Designing a minibinder for a Salibacter carboxypeptidase regulatory-like domain

The target was a carboxypeptidase regulatory-like domain-containing protein from Salibacter, and the sequence used may represent just one domain of it.

Target sequence: MKRLKISILALAGAAMIFASCEKDDPKEVNVTSSATITGNVQAQLDLRNDTNFVTNLENVEGVNIYARISTADLTTNVDPNFNYPSKVYKATTDADGNYELNVKAGSKTVAVEIYGDEFKRDVVLDSNNNTQSVNFSMMTDSITVTHQQTKIYDIVYQ

Starting binder, 63 residues: DSLRERIRRRIRRAIRQFRQFLRSQGIHNARLRLIIRIDPGFRFAIIYVEVRGEHYRIRVPLQ

The two are predicted to dock like this:
């Protein structure tokens, strides 16, 4: 009786191992964890208080910040011939110019491209409070994260 | 086949592969919102996809 139970379990175990190998499809993403990217967004919006060597920066509310990752970085058996999509995350800066992005990340290193929308703001030019509408942009940057990591990434628009 | 027809075929293939990716995530028969931009030099296309509130980007080589 004991040998028959062991034999049945061994057969079921072999079947499960085979099925498990088929579940490791190179396109499958099994990451359930995340990483946090957080920071502050600033721009030079007031020239009245600037000096030759000191730039005063102001927090910018309402700016869209994006993180883009390749789903290949979330995959254990990468297929070099598969066209892995990128996943895009968005956050909008709050009243203090702060943003937070929560991106999927596992134990593999995930490359994150950080970028943001261009925006226009009135810039105070001088002591007479003259203003000019200025278009601001940022350069795309790249950072890396792994699961449960918090990265601080502060942004200055130009 | 014309260049336009080859481009269409490559884009359709990329969308099929993206649906295969979605199926691997347990997502079946989802509606896709697509915006397709083609490089002026026809080197690649970019497909922006929204599905169930999530945003994806697919780069499709055309050459």
């Amino acid at each position: 009786m004991k040998r028959l139970k062991i034999s049945i379990l061994a057969l079921a175990g072999a079947a499960m191992i085979f099925a498990s190998c088929e579940k490791d499809d190179p396109k499958e993403v099994n990451v359930t964890s995340s990483a946090t990217i957080t920071g502050n967004v600033q721009a030079q919006l007031d020239l009245r208080n600037d000096t030759n060597f000191v730039t005063n920066l102001e927090n910018v509310e309402g700016v869209n910040i994006y993180a883009r990752i390749s789903t290949a970085d979330l995959t254990t058996n990468v297929d070099p011939n598969f066209n892995y999509p990128s996943k895009v995350y968005k956050a909008t800066t709050d009243a203090d110019g702060n943003y937070e992005l929560n991106v999927k990340a596992g134990s593999k290193t995930v490359a994150v491209e950080i970028y943001g929308d261009e925006f226009k703001r009135d810039v105070v030019l001088d002591s007479n409070n003259n203003t000019q509408s200025v278009n601001f942009s940022m350069m795309t940057d790249s950072i890396t994260v792994t699961h449960q990591q918090t990265k601080i990434y502060d942004i200055v628009y130009q | 086949d014309s260049l336009r027809e080859r481009i269409r075929r490559r884009i359709r293939r990329a969308i099929r592969q993206f649906r295969q990716f979605l199926r691997s995530q347990g997502i079946h028969n989802a509606r896709l919102r697509l915006i397709i931009r083609i490089d002026p030099g026809f080197r690649f296309a970019i497909i922006y996809v929204e599905v169930r509130g999530e945003h994806y980007r697919i780069r499709v080589p055309l050459q």

The site included a loop around the target's Lys27, Glu28 and Val29, another carrying Phe82, Asn83 and Pro85, and a strand running from Ser86 to Val88, with Arg68, Thr71 and Tyr115 nearby. The binder faced it with its first helix and third strand.

All structures and binding effects here were computational predictions, with no experimental measurements behind them. A script chose the changes and applied them to the best design so far, called the template. Changed residues always belong to the binder.

1. Ile58Phe, in the third strand, came out behind in the prediction. Isoleucine had rested against the target's Pro85, whereas the phenylalanine variant could not be placed on the target with confidence. The larger, rigid ring may have been hard to accommodate, but without a reliable structure the cause stayed uncertain.

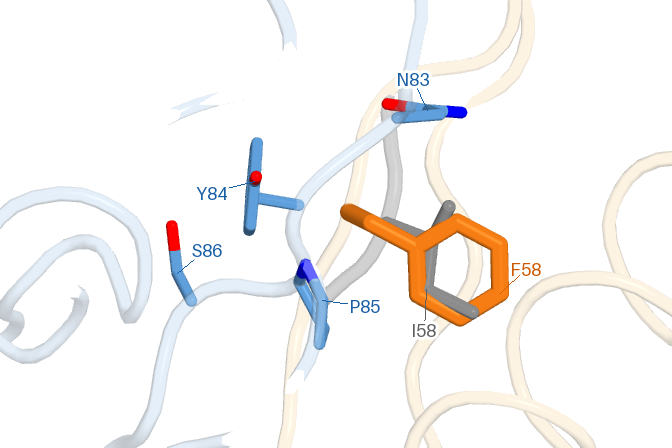
Ile58Phe, laid onto the earlier design's pose near target Asn83, Tyr84, Pro85 and Ser86, with the old side chain in gray, the new one in orange and target residues in blue. In every panel, a dashed line is a polar contact in that particular model; only those that persist from model to model count as bonds in the text.

2. Ser24Ala, in the first helix, had a positive predicted effect. Serine had touched the target's Lys27 and hydrogen-bonded to its backbone. Alanine kept the touch, the binder settled into a new position, and its Gln25 picked up a hydrogen bond to the Lys27 backbone. Alanine is compact and favors helices, so it may have steadied this segment while letting its neighbor do the bonding. This design became the template.

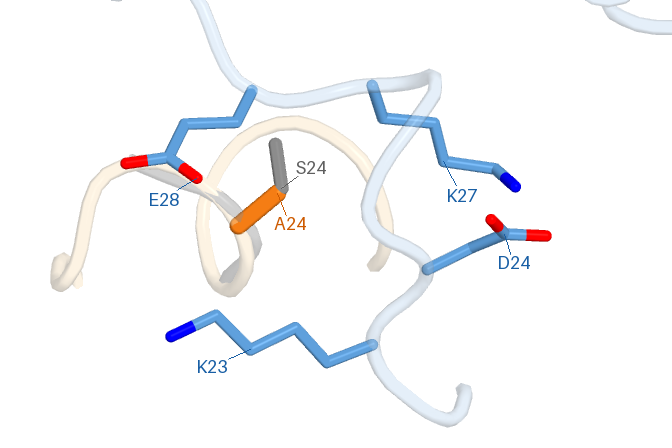
Ser24Ala near target Lys23, Asp24, Lys27 and Glu28, with the old binder laid onto the new pose.

3. Ala24Arg in the helix and His55Trp in the strand together came out far behind in the prediction. Arginine left the target's Lys27 for a salt bridge with Asp79 and contact with Phe82, while tryptophan kept the backbone hydrogen bond to target Val88. The binder moved, its Gln17 lost target Phe82, and its Gln20 and Gln25 lost Lys27. The salt bridge apparently did not make up for this, though neither change could be blamed alone.

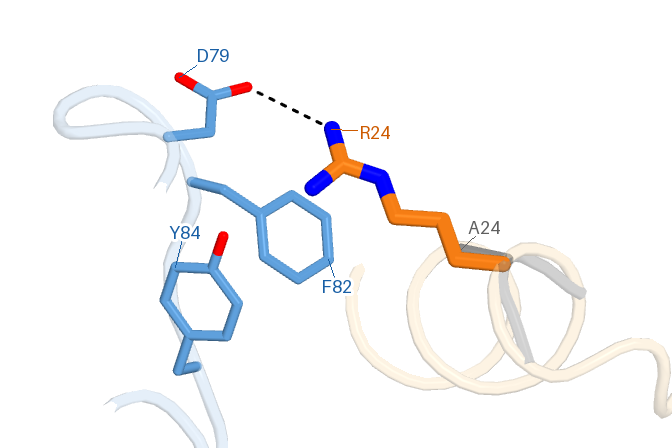
Ala24Arg with target Asp79, Phe82 and Tyr84, the old binder laid onto the new pose.

4. With Tyr56Trp, in the strand, the prediction was about level with the template. Tryptophan lay against the target's Pro85 and Lys87, just as tyrosine had. There seemed to be room for a larger ring but nothing more for it to reach, so tyrosine stayed.

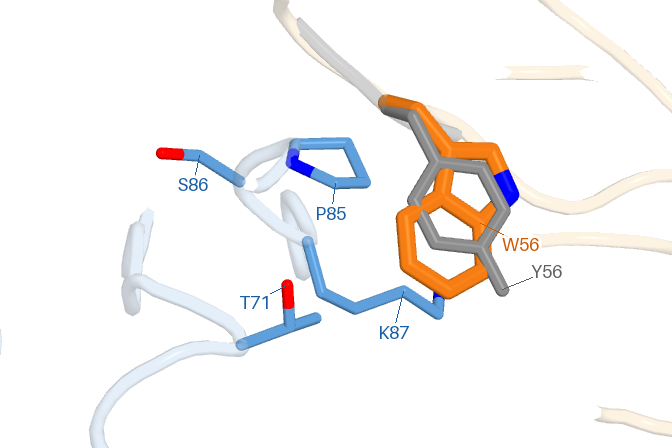
Tyr56Trp among target Thr71, Pro85, Ser86 and Lys87.

5. The predicted effect of Gln17Arg, in the helix, was negative. Glutamine had leaned on the target's Phe82, but arginine only grazed it, and the binder shifted. Arginine can stack well on aromatic rings, yet here the shorter, neutral side chain appeared to fit better.

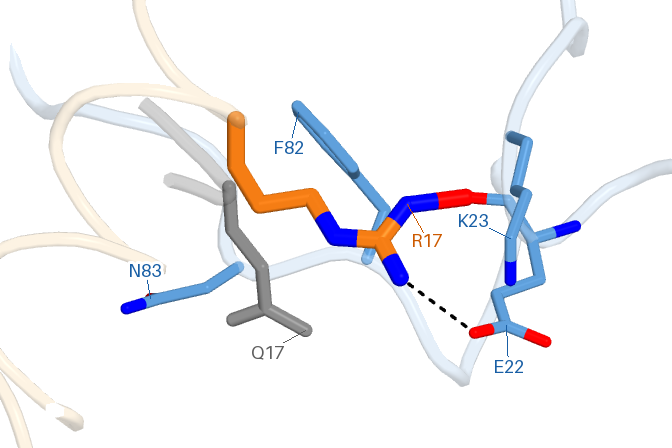
Gln17Arg near target Glu22, Lys23, Phe82 and Asn83.

6. Ala24Glu fell far behind in the prediction. Alanine's contact with the target's Lys27 disappeared, glutamate found no lasting partner, and the binder adopted a different pose. An acid next to a lysine can look attractive, but no salt bridge formed. The longer side chain probably did not fit where the helix met the loop.

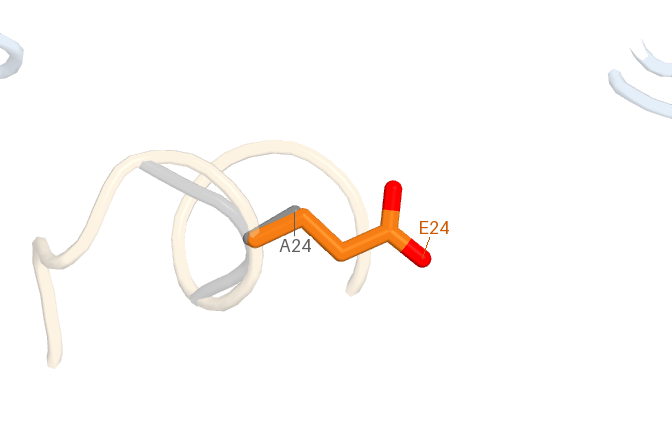
Ala24Glu, with the old binder laid onto the new pose and no target residue near enough to draw.

7. Ala24Arg combined with Gln25Leu had a strongly negative predicted effect. In the template, Gln25 hydrogen-bonded to the backbone of the target's Lys27 and Val29 and touched Glu28 and Val29. Leucine, whose side chain cannot form such bonds, kept only Glu28, and arginine traded Lys27 for Glu28 and Phe82. As the binder moved, its Gln20 went from target Lys27 to Phe82, and its Phe21 from Val29 to Glu28. Either change could have loosened the hold on the loop.

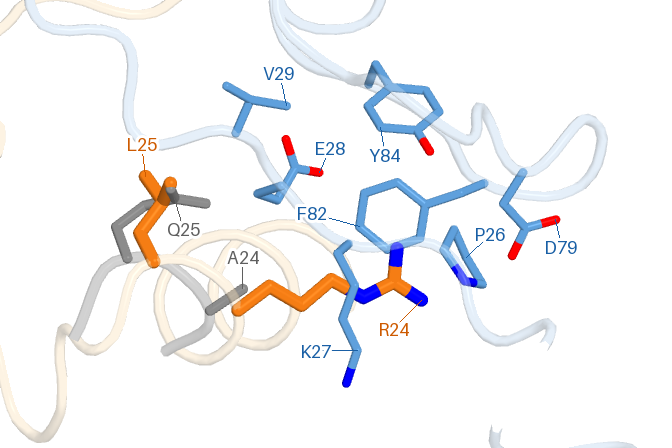
Ala24Arg and Gln25Leu with target residues including Lys27, Glu28, Val29, Asp79 and Phe82.

8. His55Leu came out ahead in the prediction. Histidine had engaged the target's Val88 only through a backbone-to-backbone hydrogen bond, the kind that pairs strands. Leucine preserved it and added side-chain contact with the valine, with some movement of the binder. Bringing these nonpolar side chains together likely reinforced the pairing. The template now carried Ala24 and Leu55.

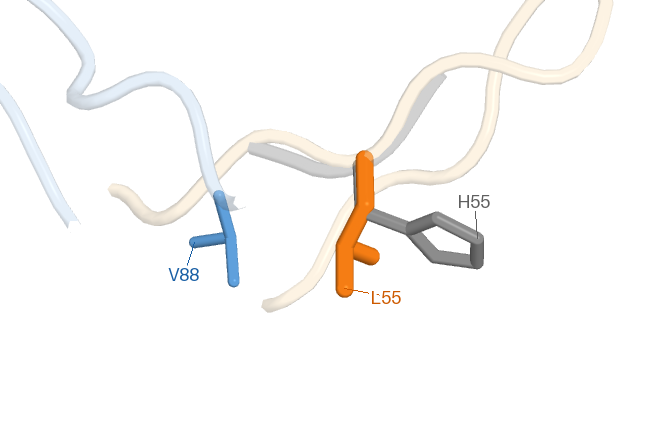
His55Leu beside target Val88.

9. For Ala24Ser, a return to the starting residue, the predicted effect was negative. Serine still touched the target's Lys27 and regained its hydrogen bond to that backbone, but the binder's Gln25 lost its bond to the backbone of target Val29. This agreed with design 2 and suggested that serine's bond came at its neighbor's expense.

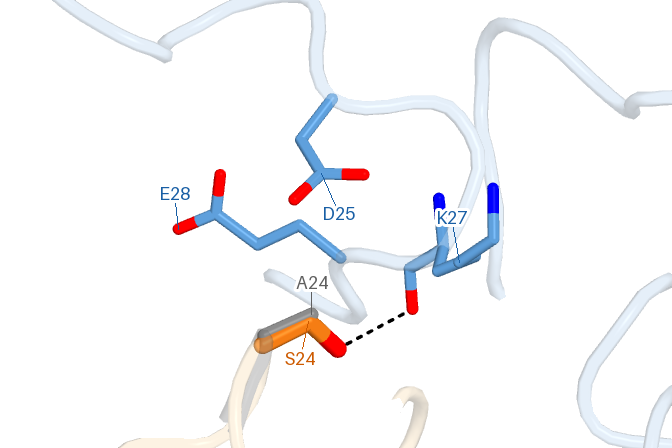
Ala24Ser near target Asp25, Lys27 and Glu28.

10. Arg57Gly and Arg59Ile, both in the strand, together came out behind in the prediction. Arg57 had lain against the target's Arg68, putting like charges close together. Glycine removed both the repulsion and the contact while hydrogen-bonding to target Ser86 through its backbone, and Ile59 kept the backbone bond to target Asn83. Glycine's flexibility may have weakened the strand, but the changes were not tested separately.

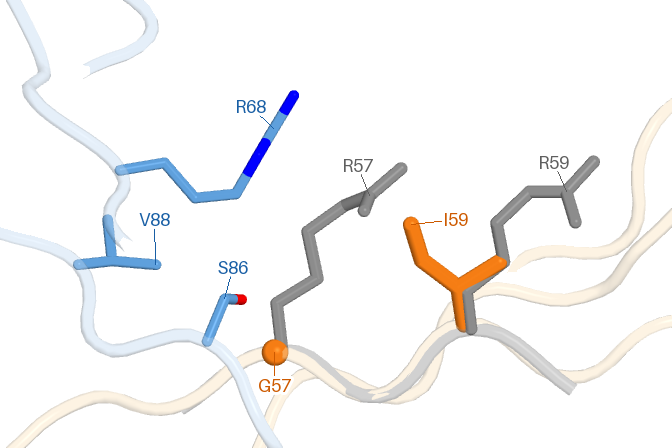
Arg57Gly and Arg59Ile, shown with target Arg68, Ser86 and Val88.

11. Glu54Trp, also in the strand, finished far behind in the prediction. Like glutamate, tryptophan touched the target's Lys87, and it reached Tyr89 too, while the binder's Ile58 regained contact with target Pro85. These added contacts did not explain the result. Lost charge attraction was one possibility: Glu54 had formed a salt bridge with Lys87 in the starting design, although not in this template.

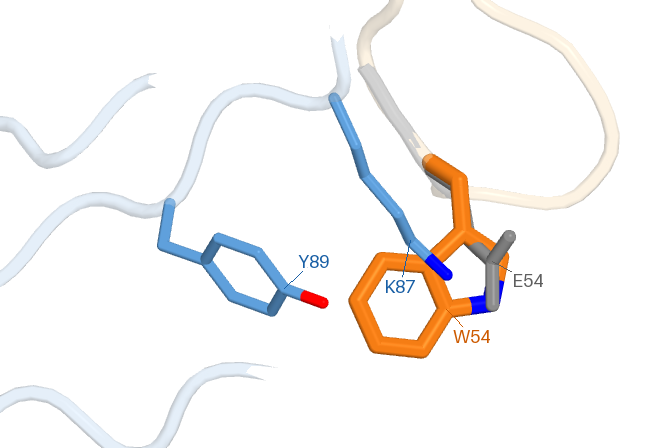
Glu54Trp with target Lys87 and Tyr89.

12. Tyr56Phe left the prediction essentially unchanged, and the template stood. Phenylalanine met the target's Pro85 and Lys87 as tyrosine did. Together with design 4, this suggested that the aromatic surface supplied the contact and tyrosine's hydroxyl added little.

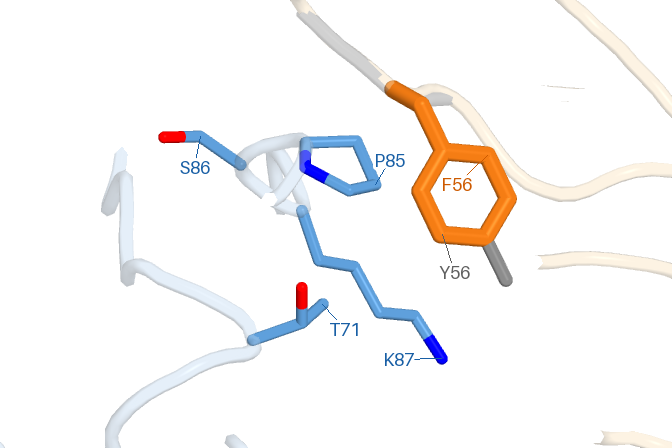
Tyr56Phe near target Thr71, Pro85, Ser86 and Lys87.

13. The predicted effect of Ala24Ile was strongly negative. Isoleucine gave up alanine's contact with the target's Lys27 and made no consistent replacement. The binder's Phe21 lost target Val29, and its Gln25 lost the hydrogen bonds to the Lys27 and Val29 backbone. With charged and nonpolar replacements both faring poorly, size looked like the main constraint at position 24.

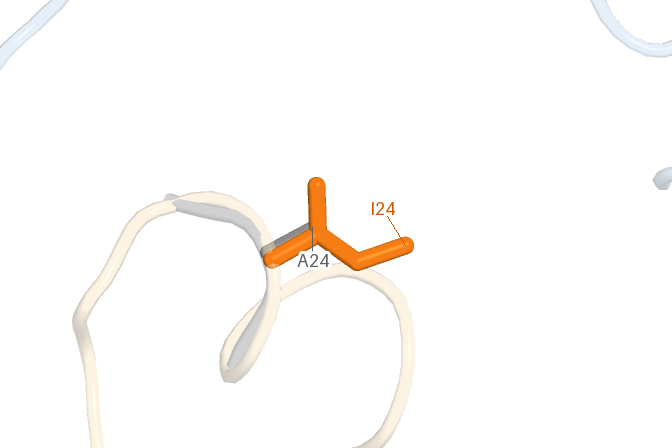
Ala24Ile, with the old binder laid onto the new pose and no target residue within drawing range.

14. Phe18Ser in the helix, paired with Arg57Gln in the strand, came out far behind in the prediction. Serine did not maintain phenylalanine's contact with the target's Pro85. Glutamine kept the backbone bond to target Ser86 but no longer met Arg68. The binder shifted, bringing its Ile58 onto Pro85, and its Arg59 gave up the bond to target Asn83, forming a salt bridge with Glu113 close to the like-charged Arg68. Losing the ring was a plausible cause, though the pair could not establish that.

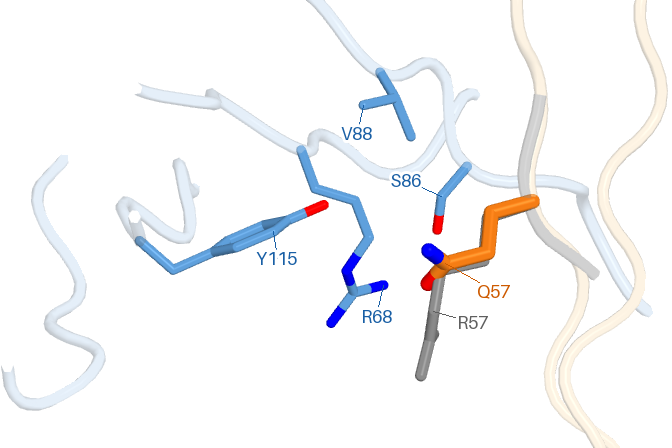
Arg57Gln with target Arg68, Ser86, Val88 and Tyr115.

15. Phe18Leu on its own had a negative predicted effect. Leucine still reached the target's Pro85, but the binder moved and its Ile58 came into contact with that proline as well. Proline often sits well against an aromatic face, and leucine may have been an incomplete substitute for the flat ring.

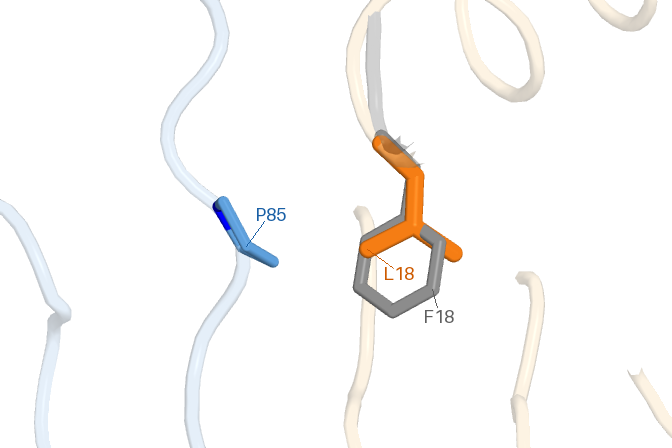
Phe18Leu beside target Pro85, with the old binder laid onto the new pose.

16. Gln25Thr landed far behind in the prediction. Threonine retained contact with the target's Glu28 but lost glutamine's hydrogen bonds to the Lys27 and Val29 backbone. The binder slid, its Gln20 leaving target Lys27 and its Phe21 exchanging Val29 for Glu28, much as in design 7. Polarity alone seemed insufficient, since a short, branched alcohol did not reproduce the bonding of an amide.

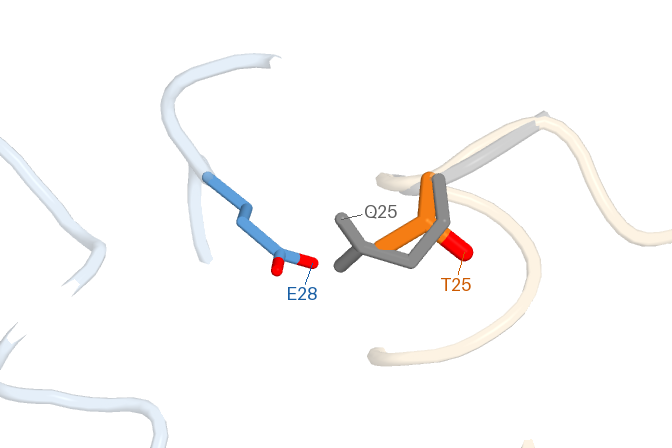
Gln25Thr beside target Glu28, with the old binder laid onto the new pose.

17. Gln25Asn and Arg57Gln together came out ahead in the prediction. Asparagine, a shorter amide, kept the hydrogen bonds to the backbone of the target's Lys27 and Val29 and still touched Glu28. Gln57 replaced the like-charge encounter with hydrogen bonds to target Arg68 and Tyr115, touched Val88 and stayed paired with Ser86. The binder's Tyr56 lost target Pro85. Relief of charge repulsion was a reasonable explanation, but neither change was isolated, and Gln57 had not made these side-chain bonds alongside Ser18 in design 14. Both changes entered the template.

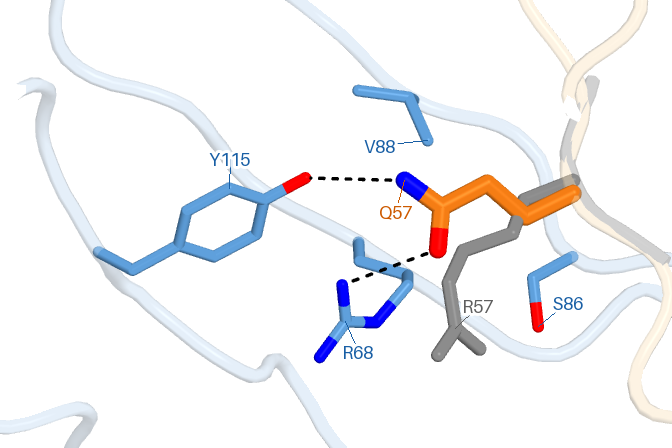
Arg57Gln among target Arg68, Ser86, Val88 and Tyr115.

18. For Leu55Phe with Tyr56His, the predicted effect was strongly negative. Phenylalanine kept the backbone bond to the target's Val88 but lost leucine's side-chain contact with it. Histidine touched target Lys87, as tyrosine had, and also Ser86. The lost valine contact fitted the lesson of design 8, although the smaller, more polar ring at position 56 may also have contributed.

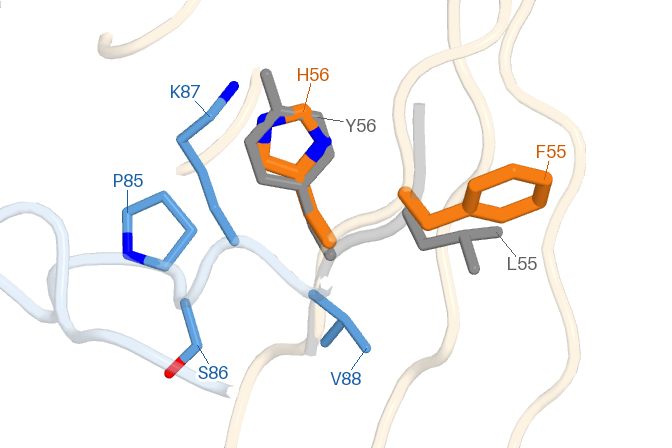
Leu55Phe and Tyr56His along target Pro85, Ser86, Lys87 and Val88.

19. Phe18Trp came out far behind in the prediction. Tryptophan remained against the target's Pro85, which the binder's Ile58 now touched too. Along the strand, the binder's Gln57 lost its hydrogen bond to target Tyr115, and its Arg59 drew near the like-charged target Arg68. With leucine also disfavored, position 18 appeared to need phenylalanine's particular size and shape.

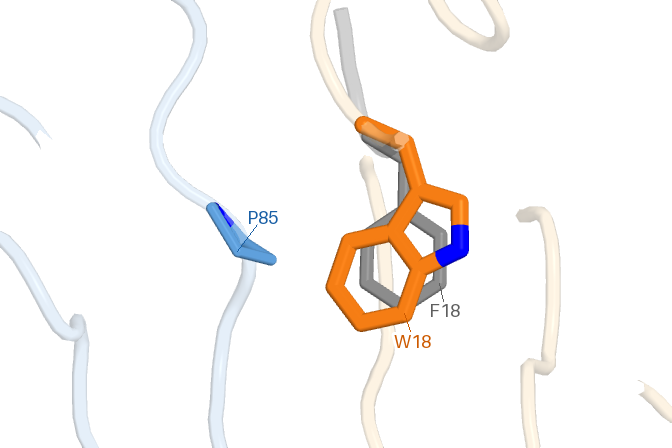
Phe18Trp beside target Pro85.

The best design overall was design 17, carrying Ser24Ala, Gln25Asn, His55Leu and Arg57Gln. It came out far ahead of the starting binder in the prediction, and its interface was modelled with confidence.

Final sequence: DSLRERIRRRIRRAIRQFRQFLRANGIHNARLRLIIRIDPGFRFAIIYVEVRGELYQIRVPLQ

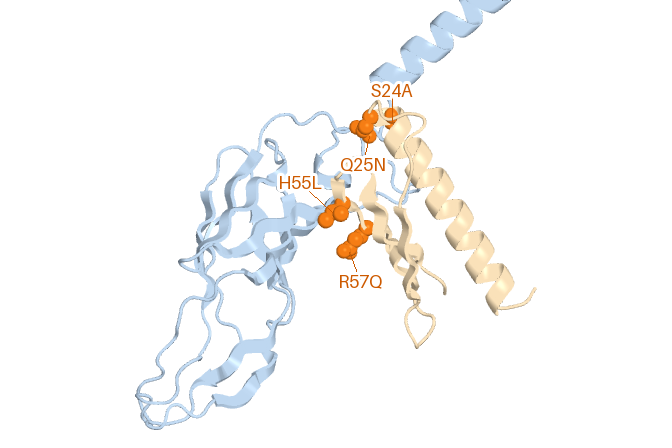
The final complex, with the target in pale blue, the binder in pale orange and the side chains that differ from the start as orange spheres.

On the binder's helix, the predictions favored phenylalanine at position 18 against the target's Pro85, and glutamine over arginine at 17 against Phe82. The binder's Phe21 spanned target Val29, Thr71, Phe82 and Pro85, and its Gln20 touched Lys27, though neither was varied. Position 24 did best with a small alanine, leaving an amide at 25 to hydrogen-bond to the backbone of the target's Lys27 and Val29.

On the binder's strand, the favored design made backbone hydrogen bonds from positions 55, 57 and 59 to the target's Val88, Ser86 and Asn83. It had glutamate at 54 for a salt bridge with target Lys87, leucine at 55 against Val88, and a neutral glutamine at 57 bonding to Arg68 and Tyr115. Tyrosine, phenylalanine and tryptophan served about equally at 56.

The predictions argued against larger side chains at position 24, losing the amide at 25, replacing the phenylalanine at 18, and aromatic rings at 54 or 58. More tentatively, they discouraged large rings at 55 and positive charge next to the target's Arg68.